# Substitutions in a minibinder against an archaeal HTH iclR-type domain-containing protein

The target was an HTH iclR-type domain-containing protein from Archaea.

Target sequence: MNLSPVKRLILETMWLMSKPAKAKEIAEETGLGFPSVMMHIIGLTRMGYVQTPERGYYSITEKGKRALGFPQINGKTAEKLLAYVPMDKAFHFYADVGKPLSVYATSLQDFCEKILKVDLASIEFHANRGDFENWFNGLGDIELARKVFLLKGKASGEELRRILYETVKNRCAELAALRLQ

Starting minibinder sequence: SSPSSEEALRKTIRKLVRIYARKYGIKLSEKDIEMLVDHLSEELKDISPTSKKFIRFIARFIKTMASQ

Computed backbone of the complex, before any changes:
């Protein structure tokens, strides 16, 4: 069964927000009226595409991501995505071509720690080249890679650092929850 | 016992949601009603639940939902 265009817009918007959201925030992001958003969230919840992790907050489910075209992942895959990688597979931060910073990320969690501290010039250098997306794809997390590709175009400077941090941090939490199932 | 102000507000909203969902032909589960009550209680927290404004807001909200 196909999602209506309005339901698809809402579901995609929730996916990009990376964390549970109030219906009013979804209405603001989509430009839809609040009663319209509520009617569609009710339908999406009945379809199993939306869940309520806490009262008044909504997030996309793994089934909902499948409806958007992303593969549903299980706890075993989530464990692999969270695992540490050897140094030759780690993310290596540079300030510019040929200027390594001797800063490495060996996992998604390590990336969260490093991205808060690394020089902003390094973040912009890698973002402009697509290096973050390429590393996430290399880890096997195509959903995270796609999300970062879309979100990085909406920010610069310290806002870009914040978006990268929040997006990967929320992904780590999501994967950890799947691993426990 | 006396219900809290929040509980009294939610009870009034729940009753009105059921009335107008029936009027406008929307089938709502108990889970759906609770979702609506959560949002409407926040929206209407500063409006008297006996006022015409309060009732009219809920009626219009449910009517708009029905047109989706």
């Amino acid at each position: 069964m196909n999602l209506s265009p309005v339901k698809r817009l809402i579901l995609e918007t929730m996916w990009l927000m990376s964390k549970p959201a109030k219906a009013k925030e979804i209405a603001e992001e989509t430009g839809l009226g609040f009663p319209s958003v509520m009617m569609h969230i009710i339908g999406l919840t009945r379809m199993g595409y939306v869940q309520t992790p806490e009262r008044g907050y909504y997030s996309i489910t793994e089934k909902g991501k499948r409806a958007l075209g992303f593969p549903q992942i299980n706890g075993k895959t989530a464990e692999k995505l969270l695992a540490y990688v050897p140094m030759d597979k780690a993310f290596h931060f540079y300030a510019d071509v040929g200027k390594p910073l001797s800063v490495y990320a060996t996992s998604l969690q390590d990336f969260c720690e490093k991205i808060l501290k690394v020089d902003l010039a390094s973040i912009e250098f890698h973002a402009n080249r697509g290096d973050f997306e390429n590393w996430f794809n290399g880890l096997g997390d195509i959903e995270l890679a796609r999300k970062v590709f879309l979100l990085k175009g909406k920010a610069s400077g310290e806002e870009l650092r914040r978006i990268l941090y929040e997006t990967v941090k929320n992904r780590c939490a999501e994967l950890a929850a799947l691993r426990l199932q | 016992s006396s219900p809290s102000s929040e509980e009294a507000l939610r009870k009034t909203i729940r009753k009105l949601v059921r009335i107008y969902a029936r009027k406008y032909g929307i089938k709502l589960s108990e889970k759906d009603i609770e979702m609506l009550v959560d949002h409407l209680s926040e929206e209407l927290k500063d409006i008297s639940p006996t006022s015409k404004k309060f009732i009219r807001f809920i009626a219009r909200f449910i009517k708009t939902m029905a047109s989706q």

The structures and binding changes described here came from a computer model's assessment of each variant's interface, and none was measured.

1. The first candidate carried A8E, in the binder's first helix, and its predicted affinity was about the same as that of the starting design. Neither alanine nor glutamate made a lasting contact with the target, so the added charge had no evident partner. The starting design remained the parent sequence, on which the next candidate was built.

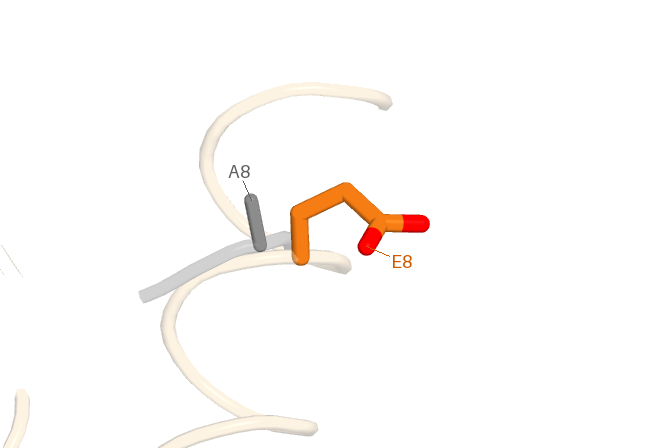
A8E, with the old side chain in gray and the new one in orange; target residues, blue in close-ups, are too distant to appear here. Dashes in these pictures mark polar contacts in a single prediction; only those that persist from model to model count as bonds in the text.

2. F61W, in the third helix, left computed binding essentially unchanged and was not kept. The binder's Phe61 rested against the target's Phe34, Pro35 and Met38, and tryptophan met the same residues. This nonpolar patch apparently had room for a larger ring but gained nothing from it.

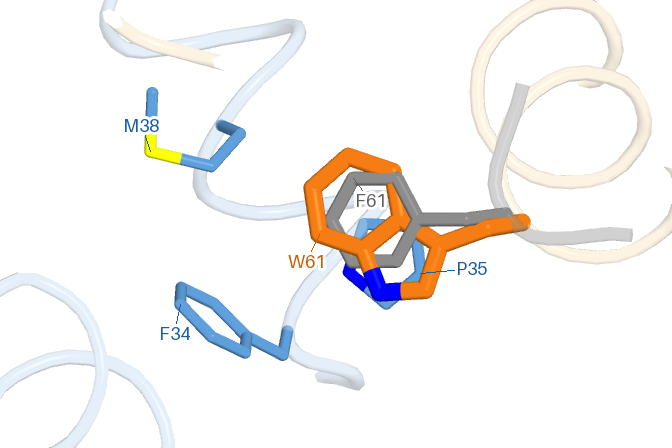
F61W beside the target's Phe34, Pro35 and Met38.

3. With D32R, in the second helix, predicted affinity was far lower. The binder's Asp32 had lain against the target's Ile42 and formed a salt bridge with its Arg46. The candidate could not be placed reliably on the target, so its contacts were unknown, but trading an attraction for two facing positive charges was a plausible cause. Asp32 stayed.

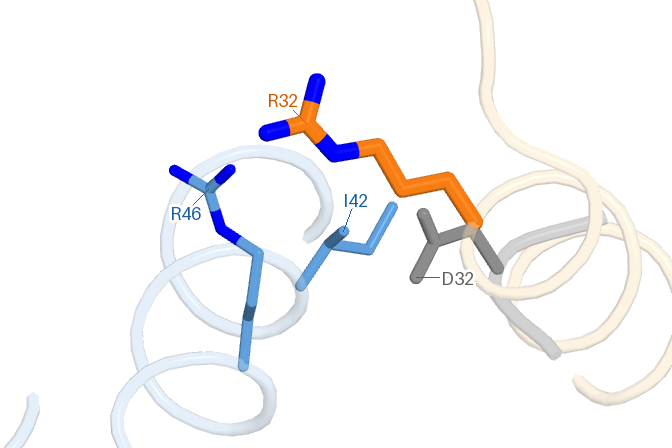
D32R with the target's Ile42 and Arg46.

4. Computed binding went down with L28W, in the loop between the first two helices. The binder's Leu28 had only grazed the target's Ile42 and Arg46, and the tryptophan candidate gave no trustworthy bound arrangement. The bulky ring may have crowded the interface or disturbed the loop. The substitution was dropped.

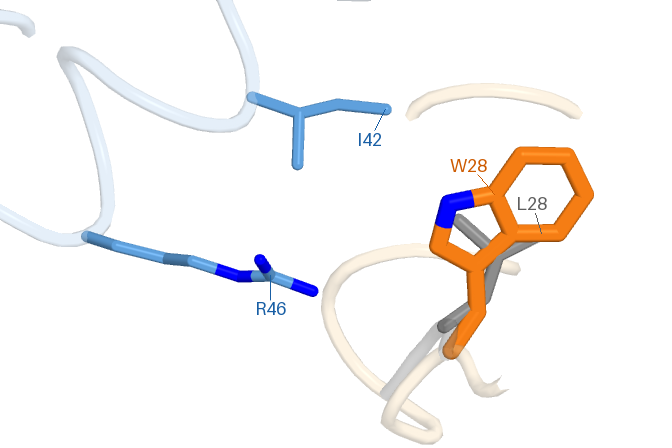
L28W with the target's Ile42 and Arg46.

5. T64D, in the third helix, gave a higher predicted affinity. Threonine and aspartate both sat against the target's Pro35, and no new salt bridge appeared, so the contacts did not explain why the charged side chain did better. This candidate became the parent sequence.

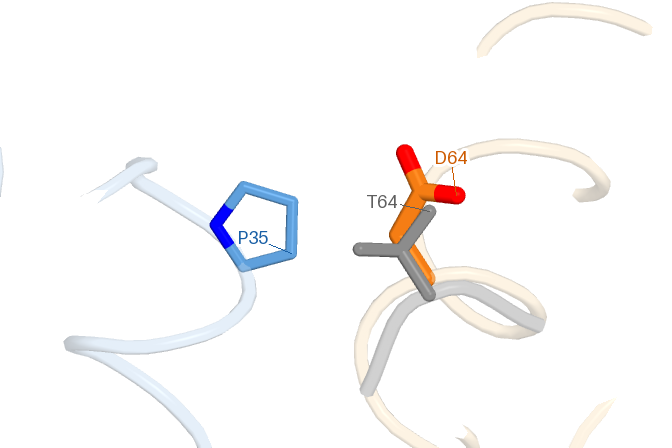
T64D next to the target's Pro35.

6. Adding F57Y, also in the third helix, made computed binding go up. The binder's Phe57 had no persistent target contact, whereas tyrosine, longer by a hydroxyl group, just reached the target's Phe34. The binder's Glu43 also settled against the target's Lys24, so the benefit may have been partly indirect. The parent sequence now carried T64D and F57Y.

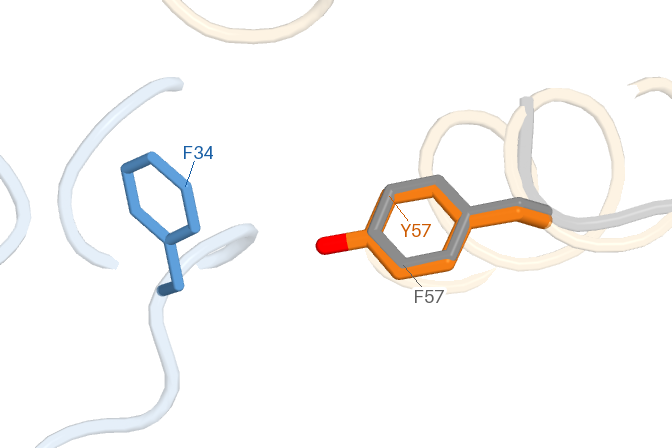
F57Y near the target's Phe34.

7. The loop substitution K27R made no appreciable difference to predicted affinity. Both lysine and arginine formed a hydrogen bond to the target's Arg46 through the binder's backbone, an interaction that would be expected to survive a swap of similar side chains. Lys27 was retained.

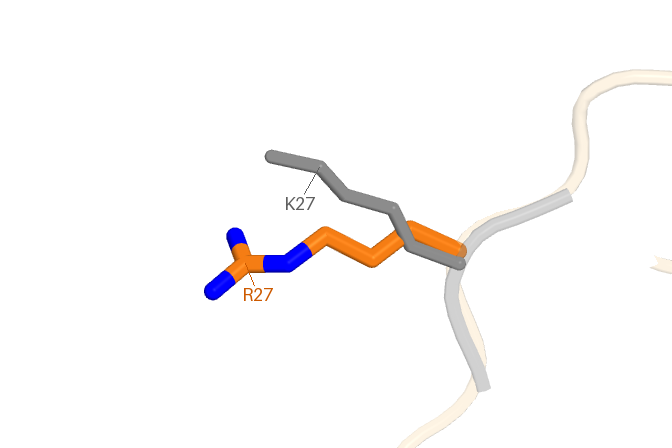
K27R, with no target residue near enough to be drawn.

8. Computed binding held steady with E43V, in the second helix. The binder's Glu43 had touched the target's Lys24 and Phe34 and formed a salt bridge with that lysine; the short, uncharged valine kept none of this. The binder's His39 also lost contacts, including its hydrogen bond to the target's Tyr58. New packing may have compensated: binder Met35 reached target Ile41 and Thr45, and binder Glu42 reached target Lys22. The parent sequence was unchanged.

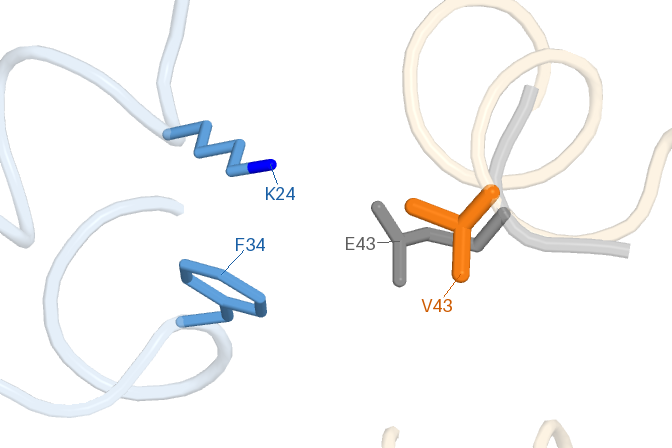
E43V with the target's Lys24 and Phe34.

9. H39W, in the second helix, produced a predicted affinity close to that of the parent sequence and was set aside. The binder's His39 had contacted the target's Ala23, Phe34, Met38, Gly56 and Tyr58, with a hydrogen bond to the last. Tryptophan kept only Ala23, Phe34 and Met38. Binder Met35 gained target Thr45, while binder Glu43 lost its packing and salt bridge, so gains and losses may have cancelled.

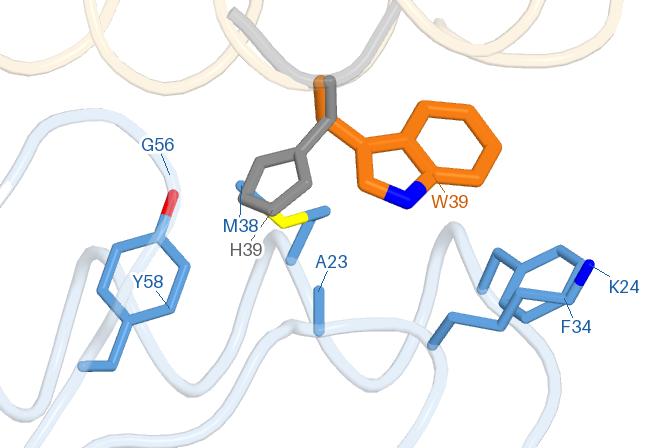
H39W among the target's Ala23, Lys24, Phe34, Met38, Gly56 and Tyr58.

10. K31N, in the second helix, left computed binding about where it was. Lysine and asparagine each only brushed the target's Thr45, which suggested that neither length nor charge mattered much at this edge of the interface. The substitution was not carried forward.

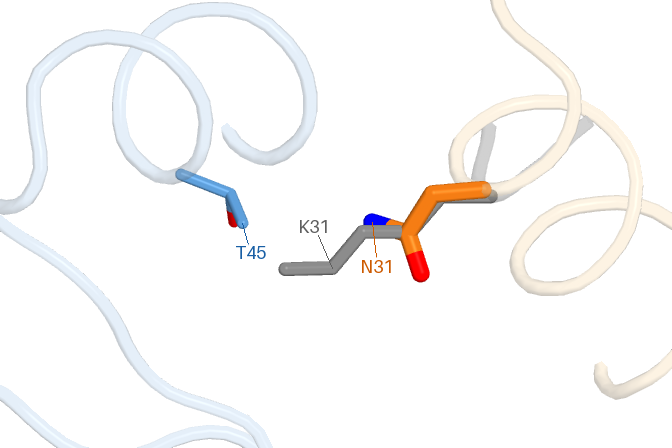
K31N near the target's Thr45.

11. Predicted affinity was higher with H39F, in the second helix. Phenylalanine kept histidine's contacts with the target's Ala23, Phe34 and Met38 but gave up Gly56 and Tyr58, including the hydrogen bond. Binder Met35 gained target Ile41 and Thr45, while binder Glu43 parted from target Lys24. Since tryptophan had met the same residues without benefit, a wholly nonpolar ring of moderate size probably fitted this patch better. H39F joined the parent sequence.

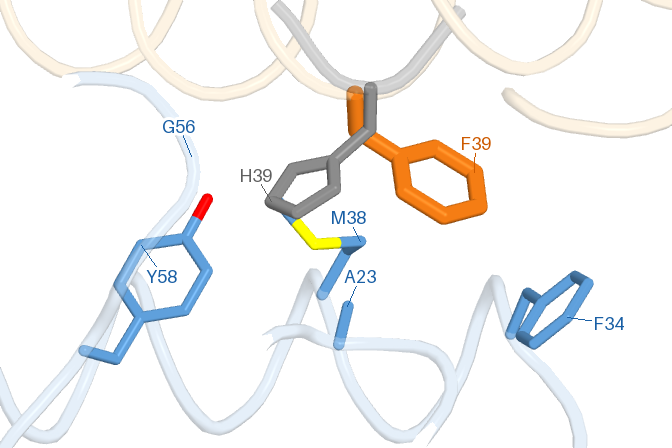
H39F among the target's Ala23, Phe34, Met38, Gly56 and Tyr58.

12. F61E, in the third helix, sent computed binding sharply down and was rejected. Where phenylalanine had covered the target's Phe34, Pro35 and Met38, glutamate scarcely reached Phe34 and Pro35. Binder Phe39 also lost target Ala23, and binder Glu43 lost target Phe34. Placing a charge against this hydrophobic surface likely loosened the surrounding interface.

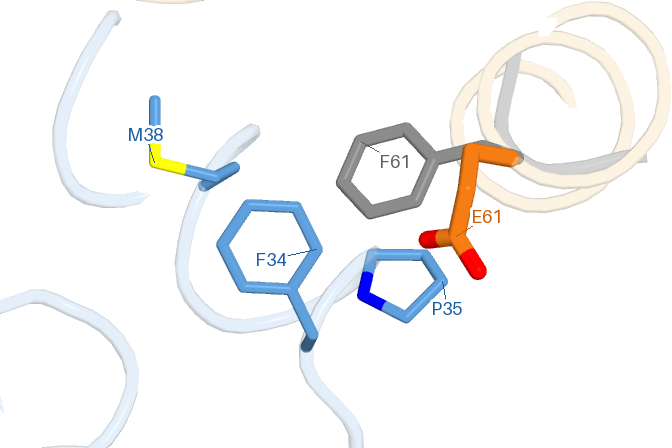
F61E beside the target's Phe34, Pro35 and Met38.

13. The candidate with D32M, in the second helix, had a lower predicted affinity. Methionine lay against the target's Ile42 and Arg46 but could not form aspartate's salt bridge with the arginine. Packing alone seemed a poor replacement for the charge pair, and Asp32 was kept.

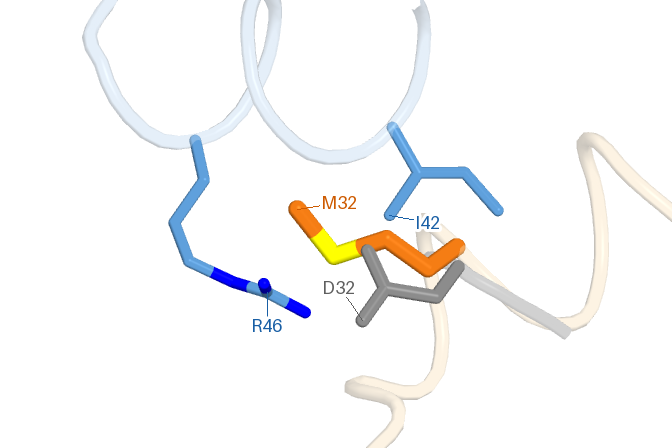
D32M with the target's Ile42 and Arg46.

14. After F61M, in the third helix, computed binding was much the same. Methionine preserved the packing against the target's Phe34, Pro35 and Met38; in addition, binder Arg10 met target Arg55 and binder Gln68 met target Pro35. Together with the tryptophan and glutamate candidates, this suggested that position 61 needed hydrophobic bulk, with or without a ring. The parent sequence retained Phe61.

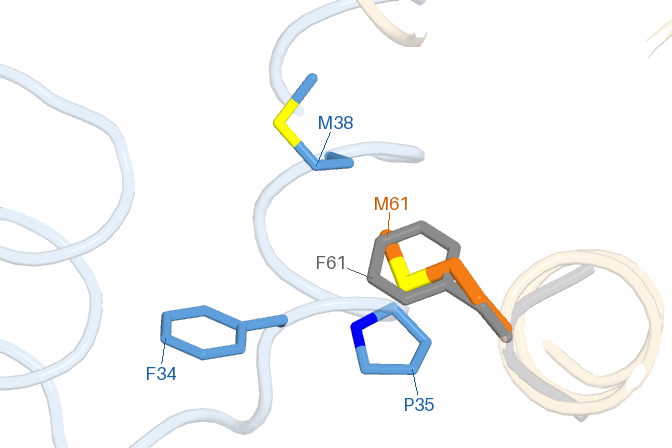
F61M beside the target's Phe34, Pro35 and Met38.

15. Q68L, at the binder's C-terminus, had little effect on predicted affinity and was not adopted. Glutamine had rested on the target's Ser36 and Met39, hydrogen bonding to the serine. Leucine kept the packing without that bond, and binder Arg10 again met target Arg55. The terminal hydrogen bond therefore appeared dispensable.

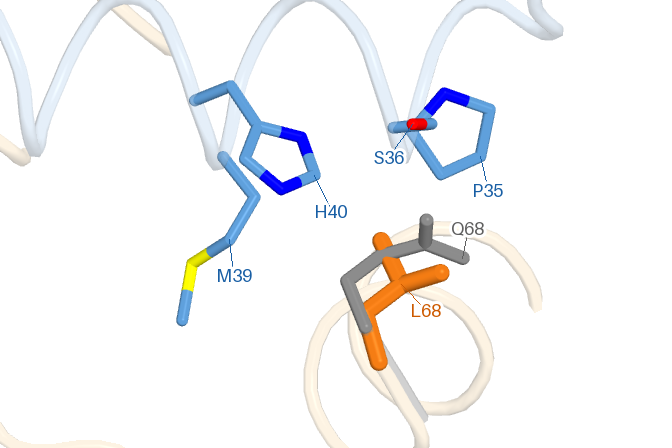
Q68L with the target's Pro35, Ser36, Met39 and His40.

16. With D64P, in the third helix, computed binding went down steeply. Proline lost aspartate's contact with the target's Pro35. Binder Met65 also left that residue, binder Leu36 left target Met38, and binder Gln68 lost its hydrogen bond to target Ser36. Proline cannot donate a backbone hydrogen bond, so distortion of the helix could account for these scattered losses. Asp64 remained.

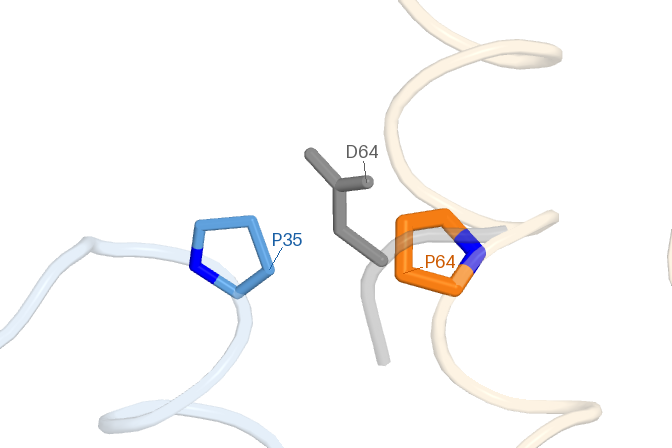
D64P next to the target's Pro35.

17. D32L, in the second helix, lowered predicted affinity and was discarded. Leucine touched the target's Thr45 and Arg46, giving up aspartate's contact with Ile42 and its salt bridge. Packing shifted elsewhere, with both gains and losses, and binder Glu6 lost its salt bridge to target Arg55. Arginine, methionine and leucine had all fared worse than aspartate, pointing to the value of a negative charge here.

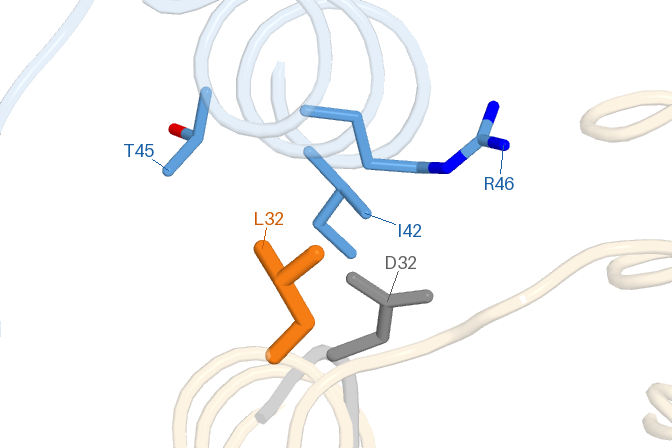
D32L with the target's Ile42, Thr45 and Arg46.

18. Predicted affinity was much lower with M65Q, in the third helix. The binder's Met65 had spanned the target's Pro35 and Met39, whereas glutamine held only Met39. Binder Met35 replaced binder Leu36 against target Met38, and the binder's Phe61 and Asp64 lost target Phe34 and Pro35, respectively. Although similar in length to methionine, glutamine was probably too polar for this surface. Met65 was kept.

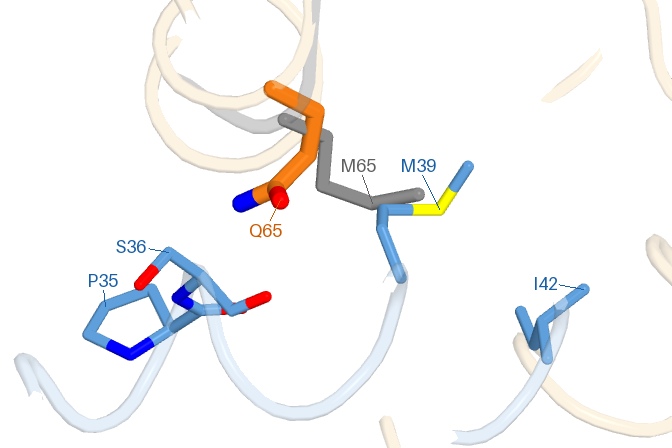
M65Q with the target's Pro35, Ser36, Met39 and Ile42.

The best design combined H39F, F57Y and T64D. Its predicted affinity was far higher than that of the starting design, and its interface was modelled with confidence.

Final minibinder sequence: SSPSSEEALRKTIRKLVRIYARKYGIKLSEKDIEMLVDFLSEELKDISPTSKKFIRYIARFIKDMASQ

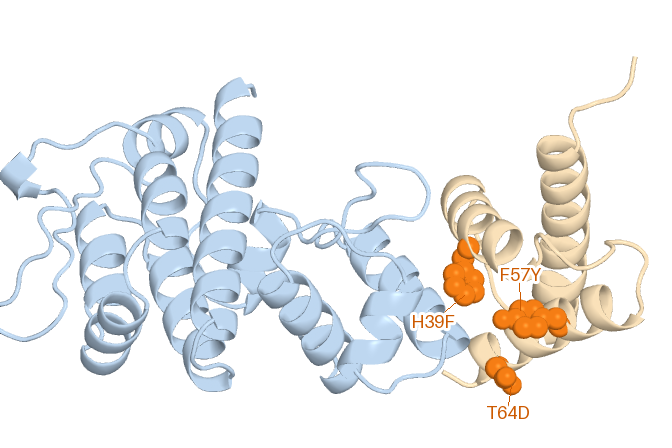
The final complex, with the target in pale blue, the binder in pale orange and the side chains from H39F, F57Y and T64D as orange spheres.

Against this target, the predictions favored hydrophobic coverage of its helical surface around Phe34, Pro35, Met38, Met39 and Ile42. On the binder, this meant phenylalanine at position 39, a large nonpolar side chain at 61 and methionine at 65, alongside Met35 and Leu36, which were never varied. They also favored binder Asp32 opposite the target's Arg46, as well as binder Tyr57 and Asp64 for less clear reasons. The binder's Glu6 and Asp38 paired with the target's Arg55, though their importance was not tested.

Binder positions 8, 27, 31, 43 and 68 each tolerated the one substitution tried. The predictions argued against a charge at 61, a polar side chain at 65, loss of the acid at 32, tryptophan at loop position 28 and proline within the helix at 64.